# CHC2-type zinc finger domain: a supplementary note on nanobody interface variants

The target is a bacterial zinc finger CHC2-type domain-containing protein.

Target sequence: MARIPEQEIERLKAEVSLQRLVEAKGVTLARQGKDWLGCCPFHADRTPSLVVSPGKNLWYCLGACATGGTVIDWVMKAERVSFRHAVELLRNDAPLTGPVVRQATVPKLAAPVGAGQSDHRRRGRR

Starting nanobody: QVQLVESGGGLVQAEGSLRLSCLVSGDSFDLIMLGWYRQAPGKQREFVARIAFNDLTKYADSVRGRFTISKDNSKKTLYLQMGSLQPEDTAVYYCRLTSGSSYWGQGTQVTVSS

This is the structural model for those sequences.
Amino acid sequence: MARIPEQEIERLKAEVSLQRLVEAKGVTLARQGKDWLGCCPFHADRTPSLVVSPGKNLWYCLGACATGGTVIDWVMKAERVSFRHAVELLRNDAPLTGPVVRQATVPKLAAPVGAGQSDHRRRGRR
Amino acid sequence: QVQLVESGGGLVQAEGSLRLSCLVSGDSFDLIMLGWYRQAPGKQREFVARIAFNDLTKYADSVRGRFTISKDNSKKTLYLQMGSLQPEDTAVYYCRLTSGSSYWGQGTQVTVSS
């Protein structure tokens, strides 16, 4: 597979819930206005520095990582895989949602609001 | 292709002010975060300030209260208003865009004389 169709990339960015992926990684998120805040799983910092925006379906870390992106970028970083591999994992999504306990250092807060689902929002032009 | 071009650097006396600009151009990218970094001669590049797409900001302790980061989404331009400049602020200032990957500008020189 030499190229991934642009249409498939845009579909994944629009339809895969970033908030669900973040919570599945064991990050406890607390609401802060329209966004959600938690401890970044990619660096050893106890200060909440990870922000997840369900409305834009984007994430970033204001802390030591100083990075962010889409659901694809999340999977690339979380699973330490290439862009192509991340797309394949998201395309076959069921394995990514298994109970993965990776030394979570933050106790789970409440169950996700709205029965564990964020609003699924379609992005306009990026 | 994303391109970042800094401007606004120059020579200024201590306690003076400068405003740096960074024009972001290119096709179809998600503006996750924009930031300023600086590198003084013989030192490693260090973080100065960053602003996320929802306007949340972070500053290095050494510049808090003196520098203000802002952006204008319609002009695709990042700004750094630098006040109360000191000789220690002398460096090349680099613009950084985070959009999955990181992209860097070429830098603009700021020199603060005593």
């Amino acid at each position: 597979m030499a190229r991934i169709p642009e249409q498939e990339i845009e579909r994944l960015k629009a339809e895969v819930s970033l908030q669900r992926l973040v919570e599945a990684k064991g990050v406890t998120l607390a609401r802060q206005g329209k966004d959600w805040l938690g401890c970044c799983p990619f660096h050893a910092d106890r200060t909440p520095s990870l922000v997840v925006s369900p409305g834009k379906n984007l994430w970033y870390c204001l802390g030591a990582c100083a990075t962010g992106g889409t659901v694809i970028d999340w999977v690339m970083k979380a699973e330490r895989v290439s862009f192509r591999h991340a797309v394949e994992l998201l395309r076959n999504d069921a394995p990514l949602t298994g109970p993965v306990v990776r030394q979570a250092t933050v106790p789970k807060l409440a169950a996700p609001v709205g029965a564990g689902q964020s609003d699924h929002r379609r992005r306009g032009r990026r | 292709q994303v391109q970042l071009v800094e401007s606004g650097g120059g020579l200024v006396q201590a306690e003076g002010s400068l405003r740096l600009s960074c024009l972001v151009s290119g096709d179809s990218f998600d503006l996750i975060m924009l930031g300023w970094y600086r590198q003084a001669p013989g030192k490693q590049r260090e973080f100065v300030a960053r602003i996320a797409f929802n306007d949340l900001t972070k500053y290095a302790d050494s510049v808090r209260g003196r520098f203000t980061i802002s952006k204008d989404n319609s002009k695709k331009t990042l700004y750094l208003q630098m006040g109360s400049l000191q000789p220690e602020d002398t460096a090349v200032y680099y613009c950084r865009l985070t959009s999955g990957s990181s992209y860097w500008g070429q830098g603009t020189q700021v020199t603060v004389s005593s």

Every structure and outcome below is computed, not measured: a mutation's effect is inferred from a modelled complex and from how favorable its interface appears.

## CDR1 position 30 with CDR2 positions 54 and 56

The first variant combines D30Y and L56R in the starting nanobody, the first running best; residues are numbered sequentially along each chain. Binder Asp30, in CDR1, forms a salt bridge with target Lys13, and binder Leu56, in CDR2, packs against target Leu62. The variant ranks far worse, and the running best is unchanged. The model settles on no reliable pose, so the contacts cannot show which mutation is responsible.

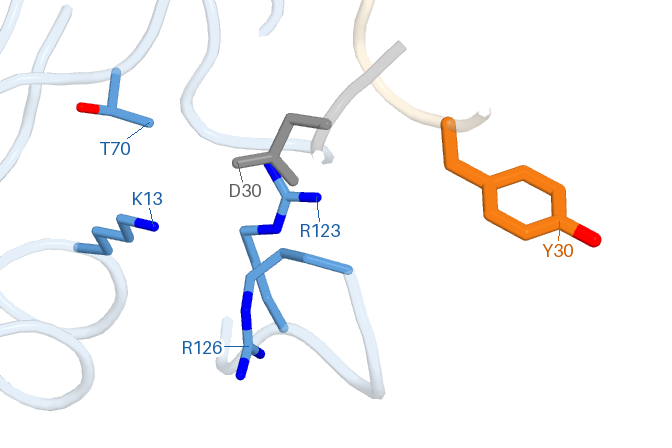
Close-up of D30Y, with the old side chain in gray, the new one in orange and target residues including Lys13 and Thr70 in blue. These views use one predicted model apiece and draw its polar contacts as dashes; a bond that most other predictions lack is treated as absent in the text.

The next variant carries D30H and N54T. Asp30 still pairs with target Lys13, while binder Asn54, in CDR2, hydrogen-bonds to target Asp35 and Tyr60 and packs on Tyr60. This is a better predicted binder and becomes the running best. His30 now packs on target Leu58, and Thr54 keeps its contacts with Tyr60 but not the one with Asp35. The pose shifts, and binder Arg50 gains packing on target Ala66. The new packing at Leu58 may outweigh the lost salt bridge, though the two mutations are not separated.

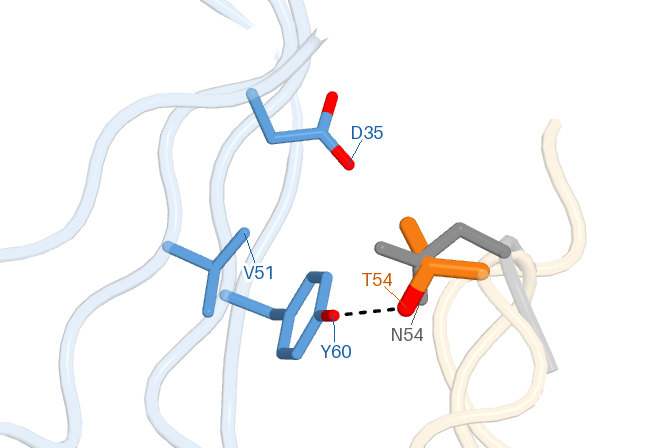
Close-up of N54T near target Asp35, Val51 and Tyr60.

## CDR1 position 32, CDR3 position 96, and positions 29 and 58

I32F and R96N are tried together. Binder Ile32, in CDR1, packs on target Leu58, Tyr60, Gly68 and Gly69; the side chain of binder Arg96, in CDR3, hydrogen-bonds to the backbone of target Ala66. The pair is expected to hurt badly, and the running best stays. No dependable pose emerges. Phe is bulkier than Ile and Asn is shorter than Arg, so either change could plausibly disturb the fit.

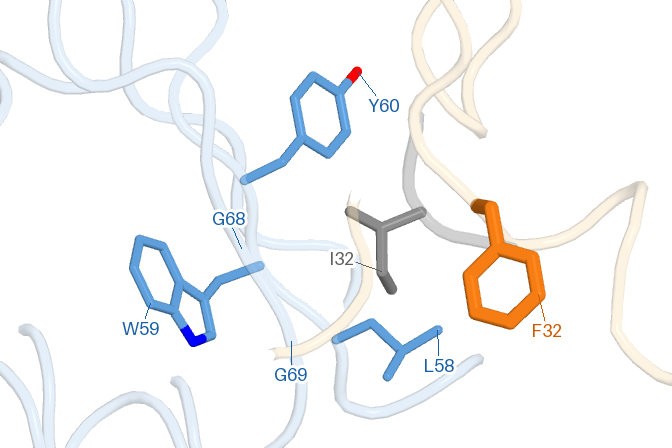
Close-up of I32F near target Leu58, Trp59, Tyr60, Gly68 and Gly69.

F29S and K58L come next. Binder Phe29, in CDR1, has no lasting target contact, whereas binder Lys58, in CDR2, packs on target Leu62. The variant ranks far better and replaces the running best. Ser29 still makes no steady contact, and Leu58 packs on Leu62 just as Lys58 did. A greasy side chain probably suits target Leu62 better than a charged one, but the contact list does not explain so large a gain, and F29S may contribute.

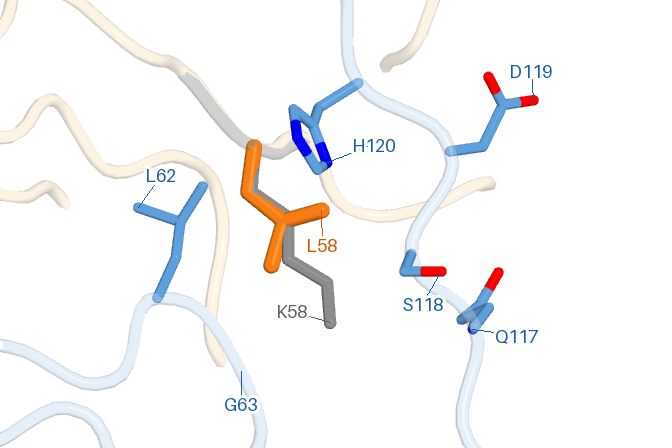
Close-up of K58L near target Leu62 and Gly63.

## The CDR2 residues around target Tyr60

A52I and T54K alter two CDR2 neighbors. Binder Ala52 packs on target Tyr60, and binder Thr54 both packs on that residue and hydrogen-bonds to it. Together the mutations make a far poorer predicted binder, and the running best is kept. The modelling gives no trustworthy placement. Both new side chains are larger than the ones they replace, so crowding near Tyr60 is a likely cause.

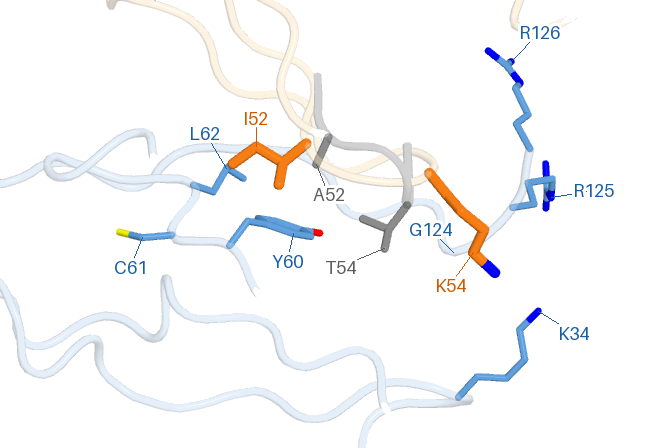
Close-up of A52I and T54K near target Tyr60, Cys61 and Leu62.

F53Y and L56R are also both in CDR2. Binder Phe53 packs on target Ser53, Lys56, Leu58 and Tyr60; binder Leu56 now makes only light contact with target Val51, Tyr60, Leu62 and Arg121. The variant ranks better and becomes the running best. Tyr53 keeps all of Phe53's packing and adds hydrogen bonds to Ser53 and to the backbone of Leu58. Arg56 hydrogen-bonds to target Gln32 and forms a salt bridge with target Asp35, as the pose shifts. The added polar and charged contacts probably help, with credit shared between the mutations.

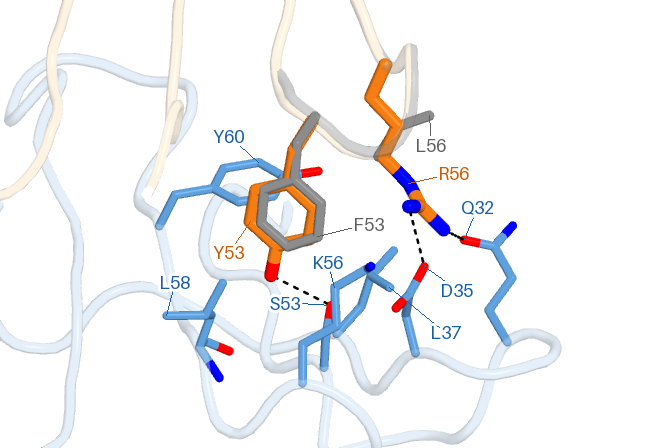
Close-up of F53Y and L56R near target Gln32, Asp35, Ser53, Leu58 and Tyr60.

## CDR2 position 50 and CDR3 position 102

This variant pairs R50Q with S102A. The side chain of binder Arg50, in CDR2, hydrogen-bonds to the backbone of target Leu62 and Gly63 and packs on Leu62 and Ala66; binder Ser102, in CDR3, has no steady contact. The outcome is far worse, leaving the running best in place. Gln50 merely grazes Leu62, Ala102 remains without a steady contact, and the pose shifts so that binder Met33 and Leu58 lose their packing on Leu62. Gln is shorter than Arg and uncharged, which probably explains why it fails to hold the same contacts.

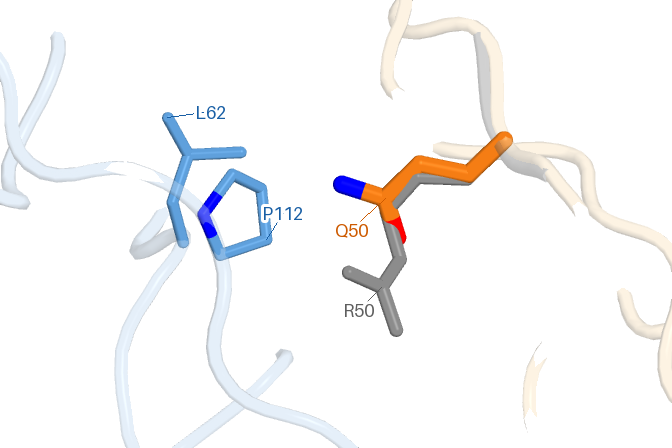
Close-up of R50Q near target Leu62 and Pro112.

## CDR2 positions 53, 54 and 56

Y53W and T54V are made together. Binder Tyr53 packs on target Ser53, Lys56, Leu58 and Tyr60 and hydrogen-bonds to Ser53 and the Leu58 backbone, while Thr54 packs on and hydrogen-bonds to Tyr60. The variant ranks far worse, so the running best stands. Its pose is not reliable enough to read contacts from. Trp is larger than Tyr, and Val cannot supply Thr's hydrogen bond; either may matter.

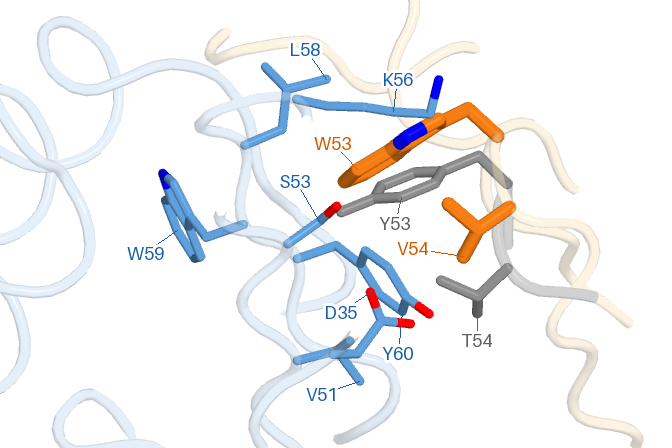
Close-up of Y53W and T54V near target Ser53, Leu58 and Tyr60.

With Y53G and R56Y, the mutations remove Tyr53's packing and hydrogen bonds and replace binder Arg56, which bonds to target Gln32 and Asp35. This too is a far poorer predicted binder and is not carried forward. Gly53 only brushes target Tyr60. Tyr56 does hydrogen-bond to Asp35 and packs on Asp35, Val51 and Leu62, and Ala52 gains packing on Leu62, but the pose shifts and Thr54 loses its contacts with Tyr60. Glycine's missing side chain is a probable contributor.

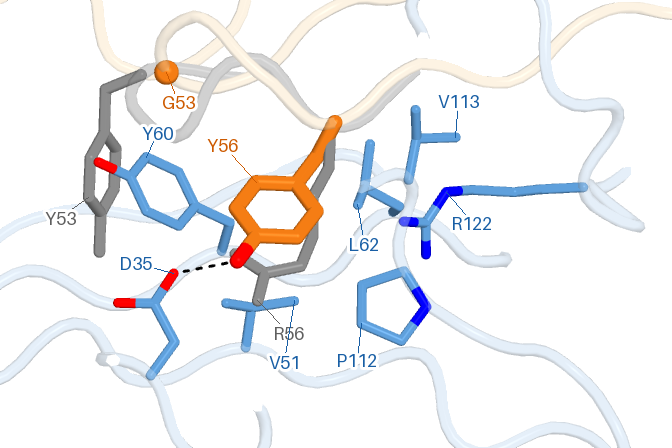
Close-up of Y53G and R56Y near target Asp35, Val51, Tyr60 and Leu62.

## CDR1 positions 30, 32 and 33, with CDR2 positions 52 and 53

H30Y and M33L both fall in CDR1. Binder His30 packs on target Leu58; binder Met33 packs on target Tyr60, Cys61, Leu62, Ala66 and Thr67. The combination is expected to hurt severely, and the running best is retained. No pose can be trusted here. Leu is shorter than Met and may not cover the same broad patch, but the pair leaves that unproven.

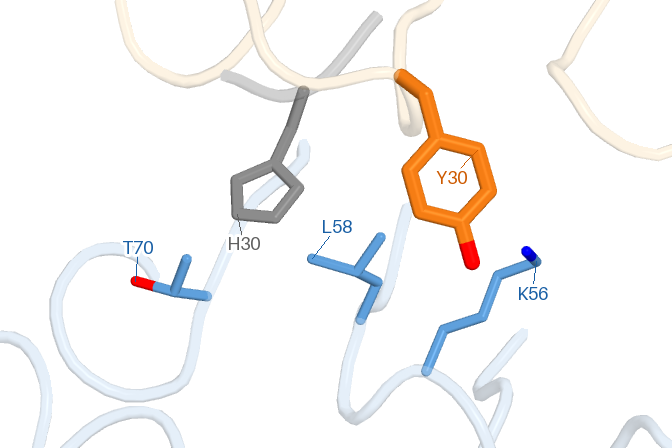
Close-up of H30Y near target Lys56, Leu58 and Thr70.

A52S and Y53F return to CDR2, where Ala52 packs on target Tyr60 and Tyr53 makes its packing contacts and two hydrogen bonds. The result ranks worse, though not drastically so, and the running best remains. Ser52 keeps the packing and adds a hydrogen bond to Tyr60; Phe53 keeps all its packing but loses both hydrogen bonds. Thr54 also gains packing on target Asp35, and Arg56 on target Leu37. Losing Tyr53's hydroxyl is the likelier cost, since the other changes add contacts.

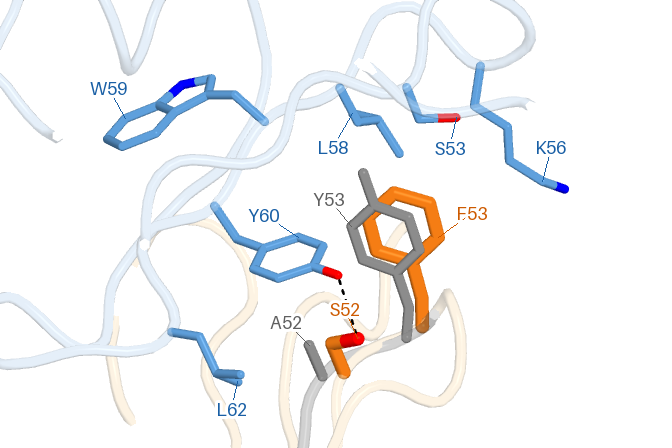
Close-up of A52S and Y53F near target Ser53, Leu58 and Tyr60.

I32K changes the CDR1 residue that packs on target Leu58, Tyr60, Gly68 and Gly69, and Y103R changes a CDR3 residue with no steady contact. This variant ranks far worse and is dropped. The model offers no dependable pose. Placing a charged Lys where Ile packed against largely nonpolar surroundings is a plausible reason, though Y103R cannot be excluded.

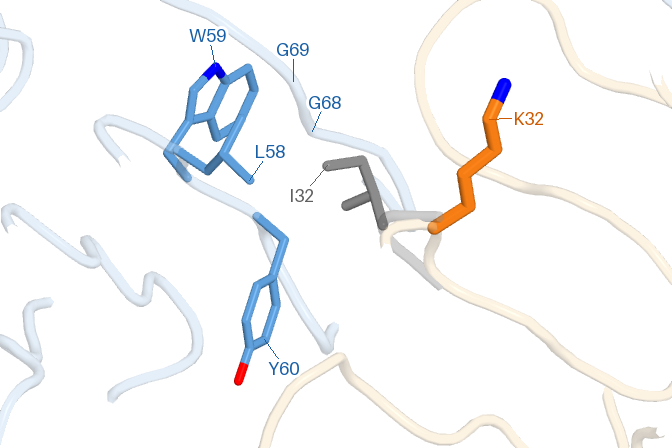
Close-up of I32K near target Leu58, Trp59, Tyr60, Gly68 and Gly69.

H30Y appears again, now with Y53F. His30 packs on target Leu58, and Tyr53 has the packing and hydrogen bonds already described. The pair is a poorer predicted binder, by a plain rather than a large margin, and the running best holds. Tyr30 packs on both Leu58 and target Thr70, while Phe53 again keeps its packing and loses both hydrogen bonds. As with A52S and Y53F, the missing hydroxyl is a reasonable suspect, but H30Y may share the blame.

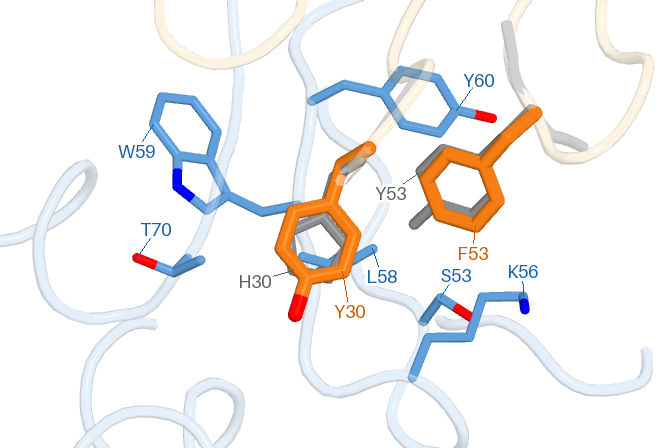
Close-up of H30Y and Y53F near target Ser53, Leu58, Tyr60 and Thr70.

## CDR2 position 56 near target Gln32 and Asp35

R56K is combined with T57V. Binder Arg56 hydrogen-bonds to target Gln32 and forms a salt bridge with target Asp35, while binder Thr57 makes slight contact with target Leu62. The variant ranks far worse; the running best does not change. Lys56 loses both partners and only skims Val51, Tyr60 and Leu62. Val57 touches Leu62 as lightly as before, the pose shifts, and Ile32 loses its packing on Tyr60. Positive charge alone seems insufficient here; Lys lacks Arg's larger hydrogen-bonding group.

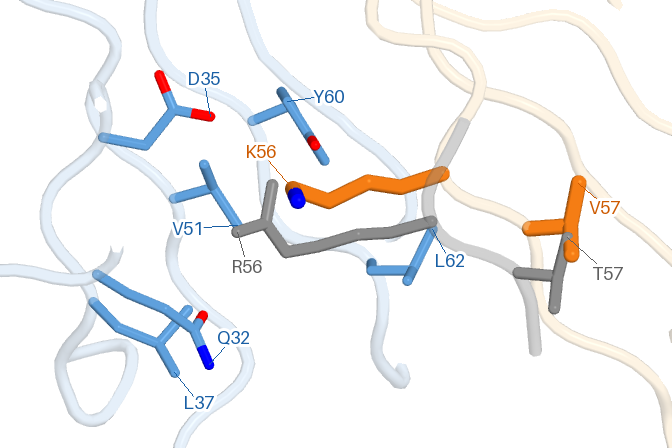
Close-up of R56K and T57V near target Gln32, Asp35, Val51 and Leu62.

T54D and R56Y replace Thr54, which contacts target Tyr60, and Arg56, which contacts Gln32 and Asp35. Predicted binding is far poorer, so neither mutation is kept. The modelled pose is unreliable. The pair removes a positive charge and adds a negative one in a region containing target Asp35, so repulsion is a likely problem.

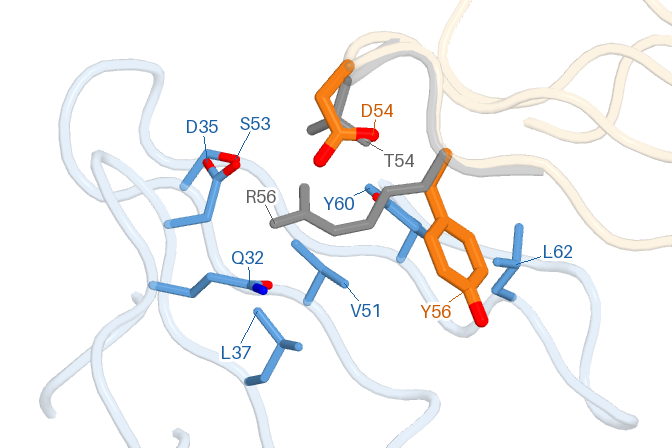
Close-up of T54D and R56Y near target Gln32, Asp35, Tyr60 and Leu62.

In Y53L with R56K, the mutations affect Tyr53's packing and hydrogen bonds together with Arg56's contacts to Gln32 and Asp35. The variant is far worse in rank, and the running best survives. No firm pose results. Leu has neither the aromatic ring nor the hydroxyl of Tyr, which may weaken this site, but R56K changes at the same time.

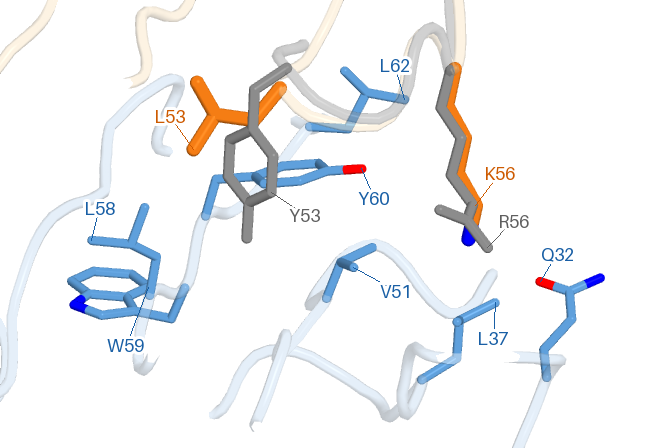
Close-up of Y53L and R56K near target Gln32, Leu58, Tyr60 and Leu62.

R56I is paired with S102D. Arg56 again starts with its Gln32 and Asp35 contacts, and Ser102 with no steady one. The change is expected to hurt greatly and is set aside. Ile56 makes only faint contact with target Tyr60 and Leu62, Asp102 gains nothing steady, and the pose shifts, costing Ile32 its packing on Tyr60. Ile cannot form a salt bridge or a side-chain hydrogen bond, a likely part of the loss.

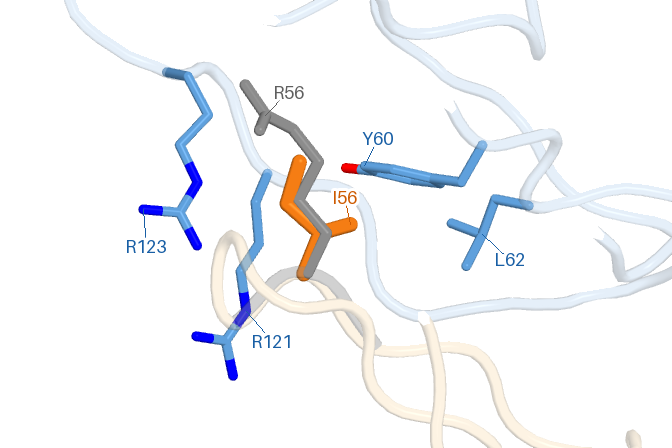
Close-up of R56I near target Tyr60 and Leu62.

## CDR3 positions 101 and 102

S101Y and S102N alter two neighboring CDR3 residues, neither with a steady target contact. The variant ranks far worse than the running best, which is retained. Tyr101 lightly touches target Phe83, Asn102 lightly touches target Ala66, and the pose shifts. The contacts do not explain the size of the loss; the larger side chains may disturb the arrangement indirectly.

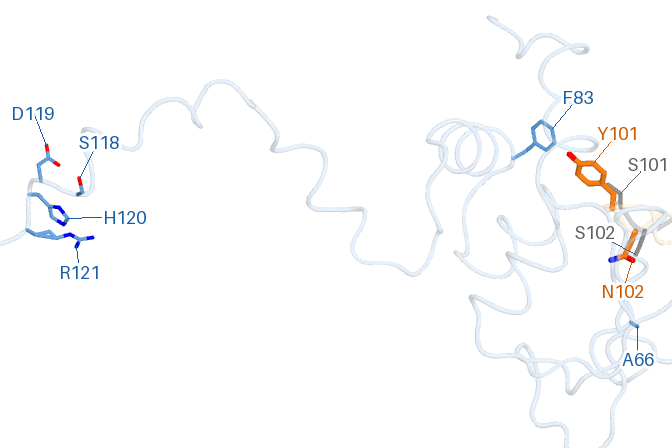
Close-up of S101Y and S102N near target Ala66 and Phe83.

## The final interface

The overall best is the variant that introduced F53Y and L56R, on top of D30H, N54T, F29S and K58L. It ranks far better than the starting nanobody, with a confident modelled interface.

Final nanobody: QVQLVESGGGLVQAEGSLRLSCLVSGDSSHLIMLGWYRQAPGKQREFVARIAYTDRTLYADSVRGRFTISKDNSKKTLYLQMGSLQPEDTAVYYCRLTSGSSYWGQGTQVTVSS

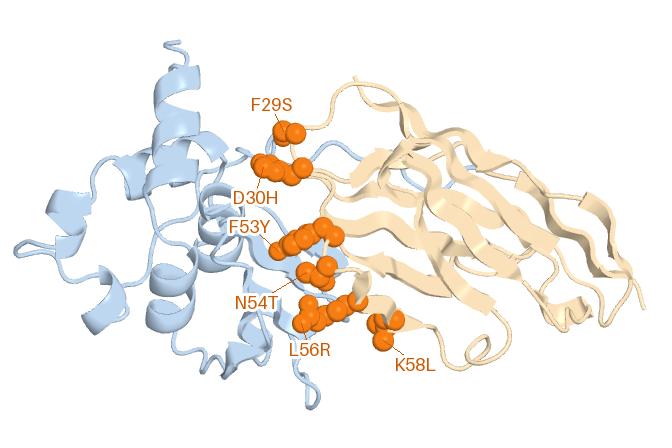
The whole final complex, with the target in pale blue, the binder in pale orange and the side chains that differ from the start as orange spheres.

## What this target wants from a binder

The predictions favor a CDR2 that surrounds target Tyr60 and reaches to Asp35. Position 53 appears to want an aromatic ring with a hydroxyl: Phe keeps the packing but ranks worse in both pairings, and Trp, Gly and Leu accompany larger losses. Position 56 favors Arg, which bonds to Gln32 and Asp35; Lys, Tyr and Ile all accompany large losses once Arg is in place. Arg also appears in the failed first variant, so its value may depend on its surroundings.

At position 50, Arg is favored for reaching the backbone of Leu62 and Gly63. Position 58 suits Leu against Leu62, position 52 a small residue, and position 54 Thr beside Tyr60. In CDR1, Ile32 and Met33 supply nonpolar packing, and His30 rests on Leu58. In CDR3, Arg96 holds the Ala66 backbone, and Thr98, never varied, packs on Thr67.

What the predictions advise against is bulk near Tyr60, charge at position 32, negative charge near Asp35, and casual changes at CDR3 positions 101 and 102, even without steady contacts there. Because every variant changes two residues at once, these remain preferences to test one mutation at a time.